Q: The target is a Roadblock/LAMTOR2 domain-containing protein from a Chloroflexota bacterium, and the binder is a nanobody. Residues are numbered sequentially along each chain, not by an antibody scheme.

Target sequence: MAQTIAAQLDKTLNDFERNVPHVQATAVVSTDGLVIASRLPSDVEEDRIGAMGAAILSISTRSGRELERGEMVRVLIEGTEGYILIRSVGEYAILVALVEKEVRLGLLFYEAKKCIQLLREIL

Starting nanobody sequence: QVQLQESGGGLVQAGGSLRLSCKASGISSSKSISTWYRQAPGKERELVALITIRDITETVDSVKGRFTISRDNVQNTVYLEMNNLKPEDTAVYYCNAFVVRIVRHYWGQGTQVTVSS

Modelled complex:
Amino acid sequence: MAQTIAAQLDKTLNDFERNVPHVQATAVVSTDGLVIASRLPSDVEEDRIGAMGAAILSISTRSGRELERGEMVRVLIEGTEGYILIRSVGEYAILVALVEKEVRLGLLFYEAKKCIQLLREIL
Amino acid sequence: QVQLQESGGGLVQAGGSLRLSCKASGISSSKSISTWYRQAPGKERELVALITIRDITETVDSVKGRFTISRDNVQNTVYLEMNNLKPEDTAVYYCNAFVVRIVRHYWGQGTQVTVSS
């Protein structure tokens, strides 16, 4: 069944959110920091999430390689109010997820990997 | 500066074949997701087929097995091979390129396909 790229991305993000309790927001952004698709609450600025996600992944990837940590798997930012998960999706895109502290990290990482595999097939 | 130019449309008898081309300039077809759409008079534009950056293809059920989308990166061109054409395939066909890195859609001007019975 063929659907638009926008519809396929939205379905994939929706399924990820349903499978992982405590996900607050998701976005697929380009490596240039532009938002391709998102499921954001109204108080989250789309432009900022895109720009921040791209910048953080870029710096983290270079740091990991320079310090000989190998290929980047994920960036996880832990704050007092929750986590930000950032992972590449192929060469040109990035998954960003905002999650609550109560999230089960093992489930989050497992489902994010599945989500990224599907996103790579769409993009 | 960016242009998509469709060609290859025309008049064809039912059961016949056509190959549409969408030649890109100003962007690389290999870094885009390309989609063919069609619009018959009085109807909404509908998706027909797409090809991803990784060359994964999808087609709608009504043309599955008859239409094939492909890409030639040397020619910077996306094709729609249409076989066993039916009168209901009559429409203006448009190509779209979505450049993922810059999140931009580009459209061609369309090419007419008319299938007579």

A: Every structure here is a computed model, and every verdict on binding comes from a predicted interface score, not a measurement.

Q: Take the starting design as the template. In CDR3, Val103 packs against the target's Leu34, Val35 and Ile36, while its neighbour Ile102 only grazes Asp32 and Leu34. What is the expected affinity change for the I102L, V103L mutant?

A: A large decrease, so the template is unchanged. The model no longer settles on a dependable placement for either leucine. Leucine is as greasy as the residues it replaces, so lost hydrophobicity is not the problem; the different side-chain shape may be, though the pair cannot be separated.

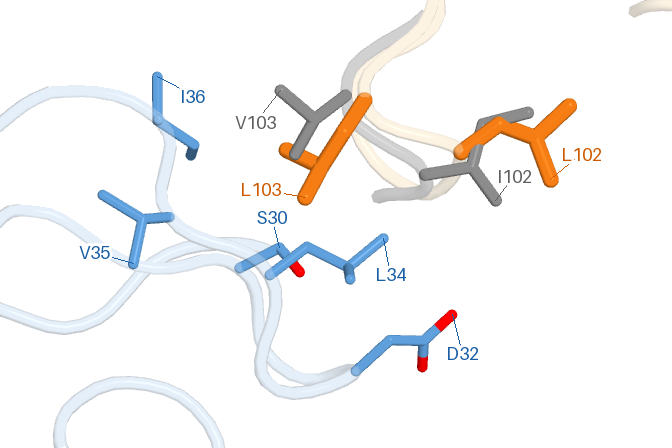
I102L and V103L near target residues Ser30, Asp32, Leu34, Val35 and Ile36, with old side chains gray, new ones orange and the target's residues blue. Throughout, dashed lines are the polar contacts of just the one model drawn; the text counts only contacts that most of the models share.

Q: Next come three mutations together: T52S in CDR2, and I102T and R104Q in CDR3. Thr52 lightly touches the target's Glu121, Ile122 and Leu123, Ile102 grazes Asp32 and Leu34, and Arg104 has no lasting contact. Relative to the template, is this mutant a tighter or a looser binder?

A: Tighter, by prediction, and it becomes the new template. The contacts hardly show why: Ser52 touches the same three residues, Thr102 now grazes only Leu34, and Gln104 still has no steady partner. The gain belongs to the trio, since no mutant tests the mutations singly.

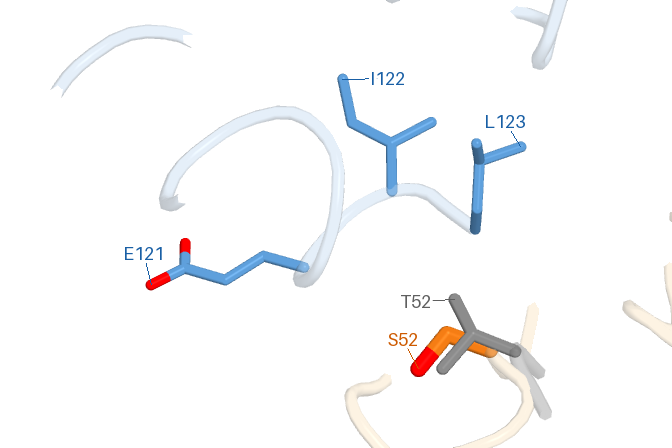
T52S beside target residues Glu121, Ile122 and Leu123.

Q: Arg54, in CDR2, lies along the target's Arg120. Its side chain hydrogen-bonds to that residue's backbone, although the two positive charges sit close together. Might the R54W mutant be expected to bind the target more poorly?

A: Yes, much poorer binding is expected, and the template stays. No reliable position emerges for Trp54. A likely factor is that the bulky indole cannot stand in for arginine's long, polar side chain, even though the swap removes a like-charge clash.

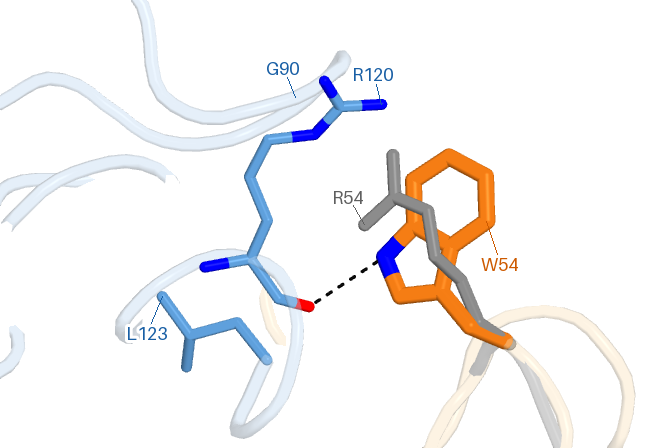
R54W beside target residues Gly90, Arg120 and Leu123.

Q: Val100, in CDR3, packs against the target's Tyr92. Weaker or stronger: the binder with V100F?

A: Weaker, and by a wide margin in the prediction, so valine is kept. The model cannot place Phe100 with confidence. An aromatic ring might have been expected to suit a tyrosine, but the likelier story is that phenylalanine is too large for the space valine fills.

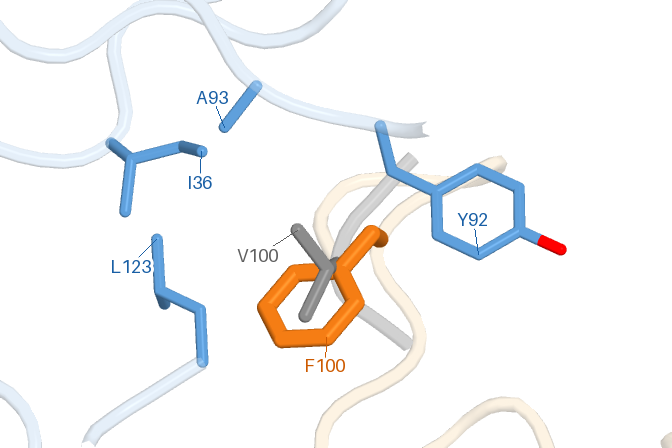
V100F, modelled onto the template's pose, near target residues Ile36, Tyr92, Ala93 and Leu123.

Q: Arg101, also in CDR3, does several jobs. Its side chain forms a salt bridge with the target's Asp32, it packs on Asp32 and Tyr92, and its backbone hydrogen-bonds to Ser30. Does the R101H mutant lose affinity for the target?

A: Yes, a large loss is predicted, and the template carries on with arginine. His101 keeps the backbone hydrogen bond to Ser30 and the packing on Tyr92, but its contact with Asp32 is gone. The missing salt bridge is the probable reason, as histidine is shorter and mostly uncharged at neutral pH.

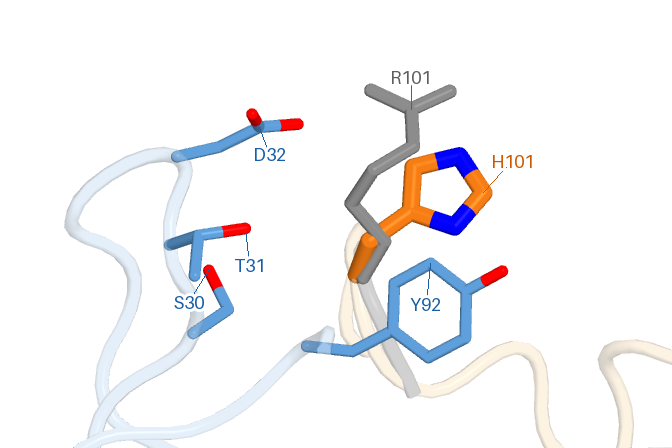
R101H beside target residues Ser30, Thr31, Asp32 and Tyr92.

Q: Two mutations now: I33Y in CDR1 and I56V in CDR2. Ile33 packs on the target's Ile5 and Leu123, and Ile56 packs on Glu121. Would this pair make the binder better?

A: Probably not; it looks far worse, and the template is retained. Tyr33 still packs on Ile5 and gains a hydrogen bond to Gln8, but gives up Leu123, while Val56 only brushes Glu121. Elsewhere, the binder's Lys31 loses its packing on Tyr92 and Arg54 its packing on Arg120. Tyrosine's extra bulk may push the surroundings apart, though the pair leaves the blame shared.

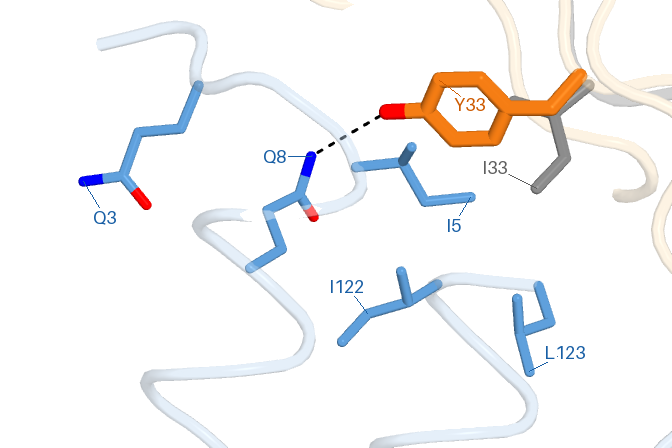
I33Y beside target residues Gln3, Ile5, Gln8, Ile122 and Leu123.

Q: The same CDR1 position can be tried alone, with Ile33 again starting from its packing on Ile5 and Leu123. What is the expected affinity change for the I33L mutant?

A: A decrease, plain but not drastic, so Ile33 stays in the template. Leu33 packs on the same two target residues, and the contacts therefore don't explain the loss.

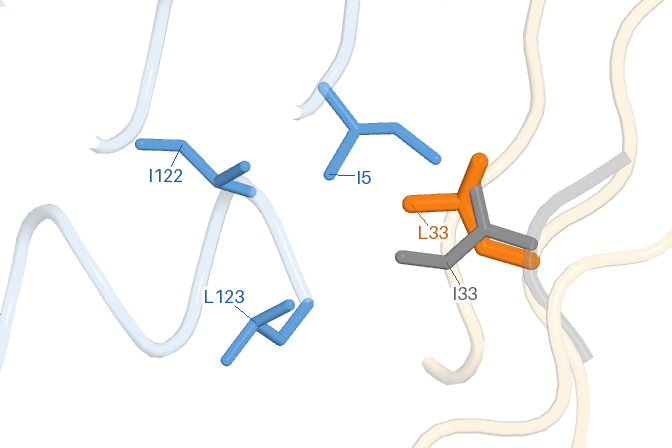
I33L beside target residues Ile5, Ile122 and Leu123.

Q: Leu50, in CDR2, skims the target's Gln3 and Gln8, and Thr102, in CDR3, skims Leu34. Relative to the template, is the L50G, T102M mutant a tighter or a looser binder?

A: Much looser, according to the model, and neither mutation is adopted. Neither new residue has a trustworthy position. Glycine removes the whole side chain at 50, which may leave a gap, but methionine changed at the same time and could share the fault.

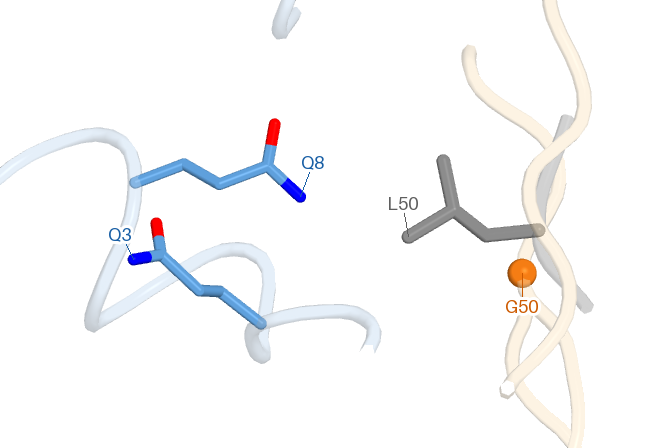
L50G beside target residues Gln3 and Gln8.

Q: Another combination: E58F in CDR2 with V100L and R101H in CDR3. Glu58 packs on the target's Ala2, Val100 on Tyr92, and Arg101 holds its salt bridge with Asp32. Might this mutant be expected to bind more poorly?

A: Yes, far poorer binding is expected, and the template stands. None of the three new side chains is placed with confidence. R101H alone already carried a large predicted loss, which may be enough to account for this one; E58F and V100L remain unjudged.

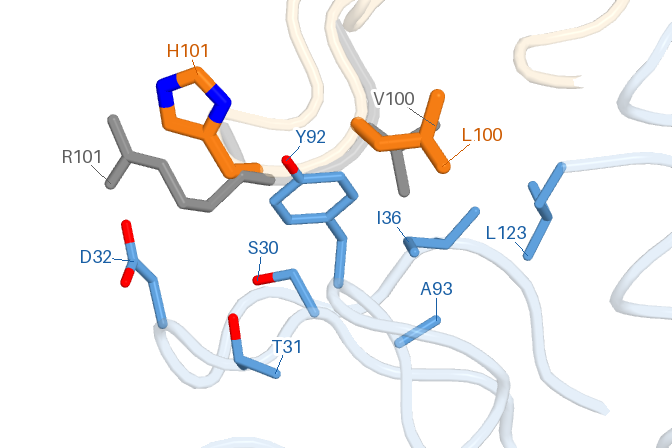
V100L and R101H, modelled onto the template's pose, near target residues Ser30, Thr31, Asp32, Ile36, Tyr92, Ala93 and Leu123.

Q: Now three CDR2 mutations: L50F, I53G and T59A. Leu50 skims Gln3 and Gln8, Ile53 packs on Tyr92 and Leu123, and Thr59 lightly touches Ala2. Weaker or stronger?

A: Much weaker in the prediction, so the template is untouched. All three replacements lack a dependable pose. I53G strips away a greasy side chain that had real packing to lose, which makes it a plausible contributor, but not a proven one.

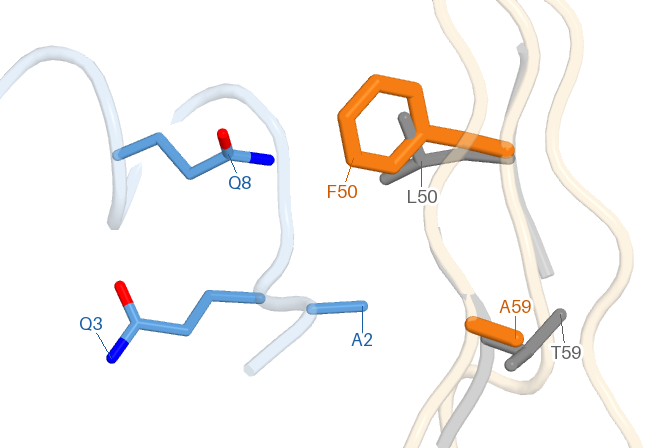
L50F and T59A beside target residues Ala2, Gln3 and Gln8.

Q: Back to Arg54, with its side-chain hydrogen bond to the backbone of Arg120. Does the R54Y mutant lose affinity for the target?

A: Yes, a large loss is predicted, and arginine remains in the template. Tyr54 has no settled position, just like tryptophan before it. Tyrosine does carry a polar hydroxyl, so the shared trouble may be a rigid ring where a long, flexible chain fits.

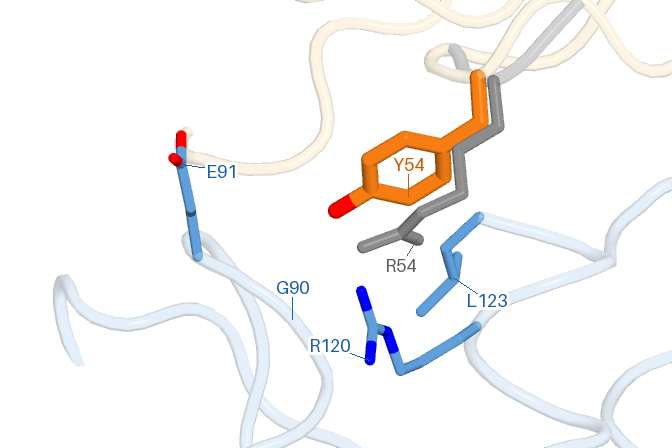
R54Y beside target residues Gly90, Glu91, Arg120 and Leu123.

Q: Lys31, in CDR1, packs on the target's Tyr92. Would K31Y make the binder better?

A: Probably not; it looks unchanged, so the template keeps its lysine. Tyr31 packs on Tyr92 as well. Lysine's charge has no partner among the listed contacts, which may be why losing it costs nothing noticeable.

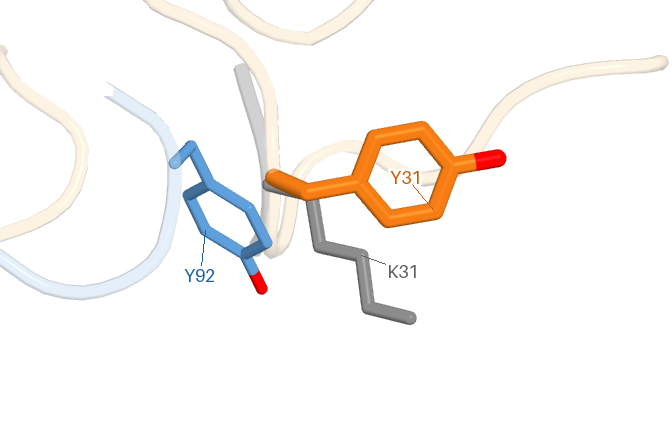
K31Y beside target residue Tyr92.

Q: Three more at once: L50F in CDR2, with F98L and R101G in CDR3. Leu50 skims Gln3 and Gln8, Phe98 packs on Ile5 and Ile36, and Arg101 bridges to Asp32. What is the expected affinity change?

A: A large decrease, and the template is kept. The model gives no firm placement for any of the three. Glycine cannot form the salt bridge with Asp32, a likely part of the loss, but the roles of L50F and F98L stay hidden behind it.

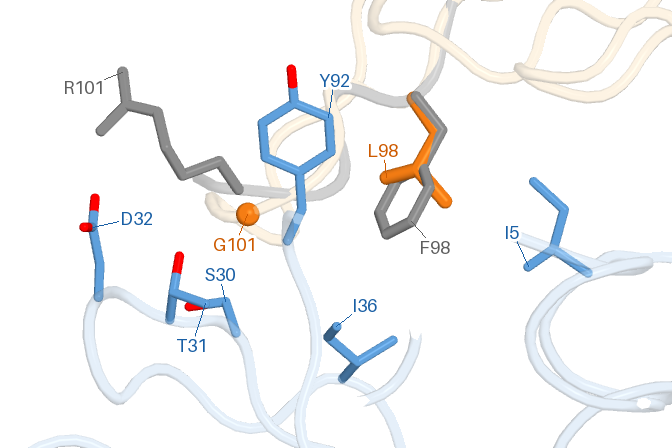
F98L and R101G, modelled onto the template's pose, near target residues Ile5, Ser30, Thr31, Asp32, Ile36 and Tyr92.

Q: Two CDR2 mutations follow: I53L and E58Q. Ile53 packs on Tyr92 and Leu123, and Glu58 packs on Ala2. Relative to the template, is this mutant a tighter or a looser binder?

A: Tighter, by prediction, and both mutations enter the template. Leu53 keeps its packing, and its backbone now hydrogen-bonds to the backbone of Leu123. Gln58 hydrogen-bonds to the target's Gln8. Lys31 loses its packing on Tyr92, evidently a bearable cost. The new hydrogen bonds may explain the gain, but the pair shares the credit for now.

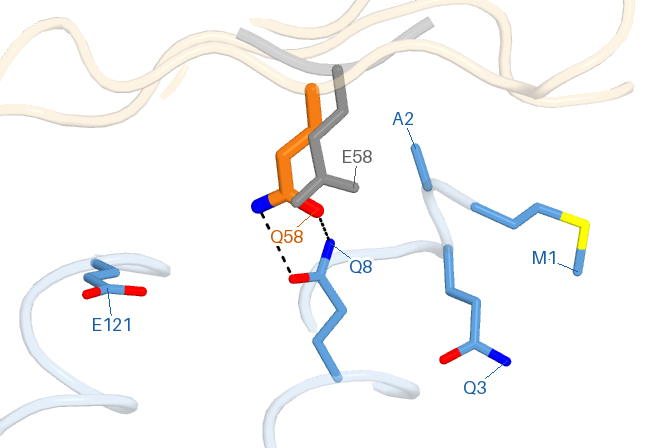
E58Q beside target residues Met1, Ala2, Gln3, Gln8 and Glu121.

Q: From this new template, consider T59G in CDR2 with F98I and V100A in CDR3. Thr59 lightly touches Met1 and Ala2, Phe98 packs on Ile5 and Ile36, and Val100 packs on Tyr92. Might the mutant be expected to bind more poorly?

A: Yes, much more poorly, so none of the three is carried forward. No reliable pose appears for any of them. Each mutation trims a side chain, and the combined loss of packing surface is a reasonable suspect, with no way to say which matters most.

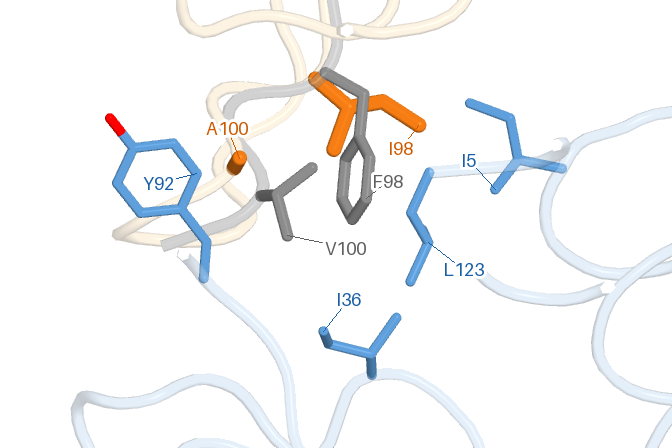
F98I and V100A, modelled onto the template's pose, near target residues Ile5, Ile36, Tyr92 and Leu123.

Q: Position 33 again, where Ile33 packs on Ile5 and Leu123. Weaker or stronger: the binder with I33V?

A: Stronger, the model predicts, and Val33 joins the template. It packs on the same two target residues. Around it, Lys31 regains Tyr92 and Phe98 now reaches Leu123, while Leu47 loses Thr4 and Leu53 loses its backbone hydrogen bond. A slightly smaller side chain may let its neighbours settle better.

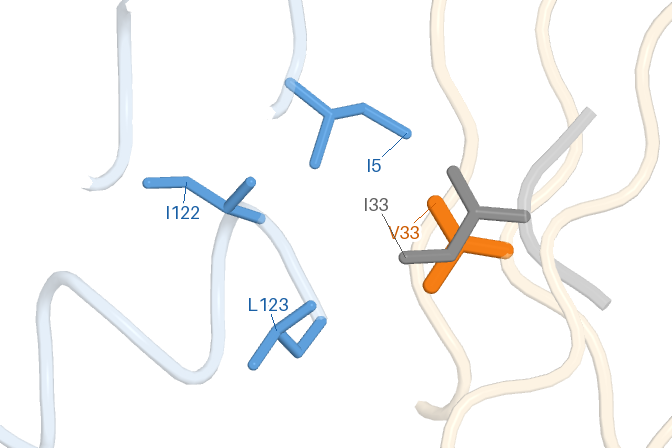
I33V beside target residues Ile5, Ile122 and Leu123.

Q: Gln58 now hydrogen-bonds to Gln8. Does the Q58E mutant, which restores the original glutamate, lose affinity for the target?

A: Yes, a plain loss is predicted, so glutamine stays. Glu58 packs on Met1 instead of bonding to Gln8, and the binder's Leu47 also moves onto Met1. A neutral amide seems to suit this polar spot better than a negative charge. As a single change, this also suggests that glutamine contributed to the earlier paired gain.

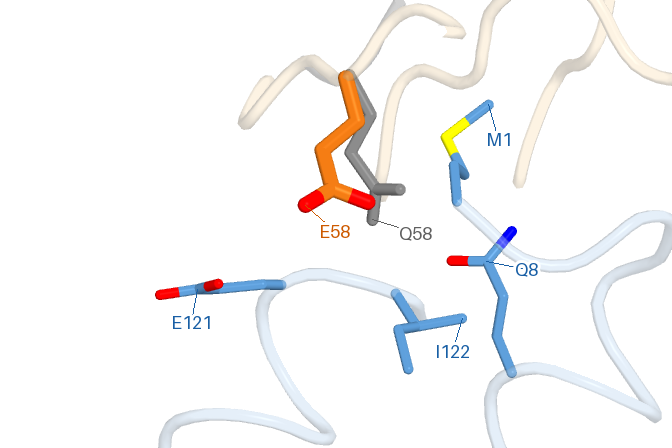
Q58E beside target residues Met1, Gln8, Glu121 and Ile122.

Q: In the current template Leu50 packs on Ile5, and Phe98 on Ile5, Ile36 and Leu123. Would L50R with F98W make the binder better?

A: Probably not; it looks far worse, and the template holds. Yet Arg50 still packs on Ile5 and adds a side-chain hydrogen bond to the backbone of Gln3, Trp98 keeps all of phenylalanine's contacts, and Leu53 regains its backbone bond with Leu123. The one listed loss is Val103's packing on Ile36. That seems too little to explain so large a drop, though placing a charge beside greasy Ile5 may hurt.

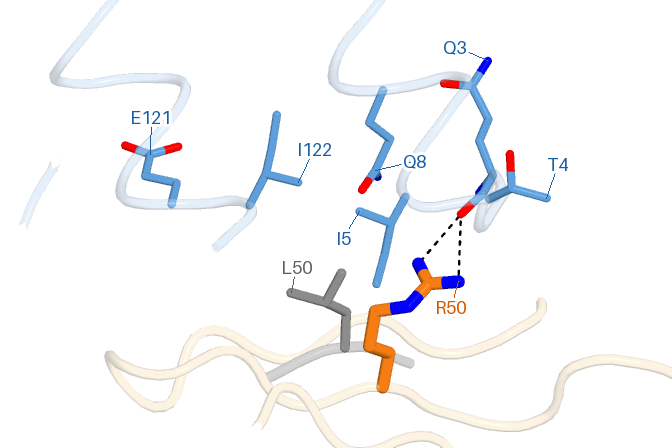
L50R beside target residues Gln3, Thr4, Ile5, Gln8, Glu121 and Ile122.

Q: Arg101 once more, with its salt bridge to Asp32, its packing on Asp32 and Tyr92, and its backbone hydrogen bond to Ser30. What is the expected affinity change for the R101Y mutant?

A: A decrease, plain but smaller than histidine's, and arginine is kept. Tyr101 preserves the packing and the backbone hydrogen bond. Only the salt bridge is missing, which points to the charge pairing as something worth keeping.

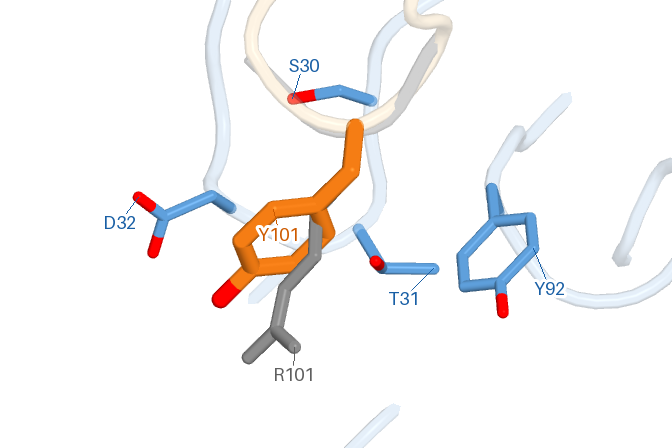
R101Y beside target residues Ser30, Thr31, Asp32 and Tyr92.

Q: Which design stands as the best overall?

A: The template that took in I33V. It carries T52S, I102T, R104Q, I53L, E58Q and I33V, and is predicted to bind far more strongly than the starting design.

Final nanobody sequence: QVQLQESGGGLVQAGGSLRLSCKASGISSSKSVSTWYRQAPGKERELVALISLRDITQTVDSVKGRFTISRDNVQNTVYLEMNNLKPEDTAVYYCNAFVVRTVQHYWGQGTQVTVSS

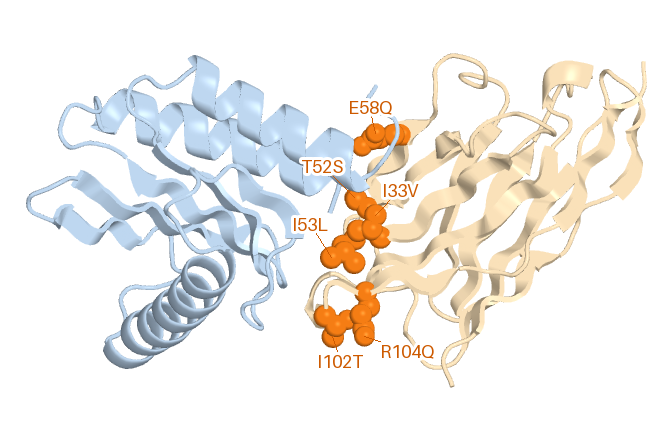
The whole final complex, with the target pale blue, the binder pale orange and the side chains that differ from the start shown as orange spheres.

Q: So what does this target want from a binder?

A: The predictions favor a greasy core flanked by a few well-placed polar contacts. At the core, Val33, Leu50 and Phe98 meet the target's Ile5, with Val33 and Phe98 also reaching Leu123. Position 33 wants a compact aliphatic: valine is favored over isoleucine, and leucine is worse. Phe98 and Leu50 are best left alone, although their replacements were only modelled in combinations.

Around Tyr92, the predictions favor Val100 and a greasy residue at 53. Phenylalanine at 100 is strongly disfavored, while leucine at 53 came in with a winning pair and has not been tested alone. Position 31 is tolerant: lysine and tyrosine look equivalent. Val103 covers Leu34 and Ile36, and the double leucine change there and at 102 is best avoided.

The polar positions are more exacting. Arg101 should stay, since its positive charge pairs with Asp32 and every replacement tried comes with a predicted loss. Arg54 should stay too, as both aromatic substitutes fare far worse, even though its neighbour Arg120 is also positive. At 58, neutral glutamine is preferred to glutamate. What to avoid, then, is oversized rings at 54 and 100, loss of the positive charge at 101, and several changes at once among the packed residues, where a failure teaches little about its cause.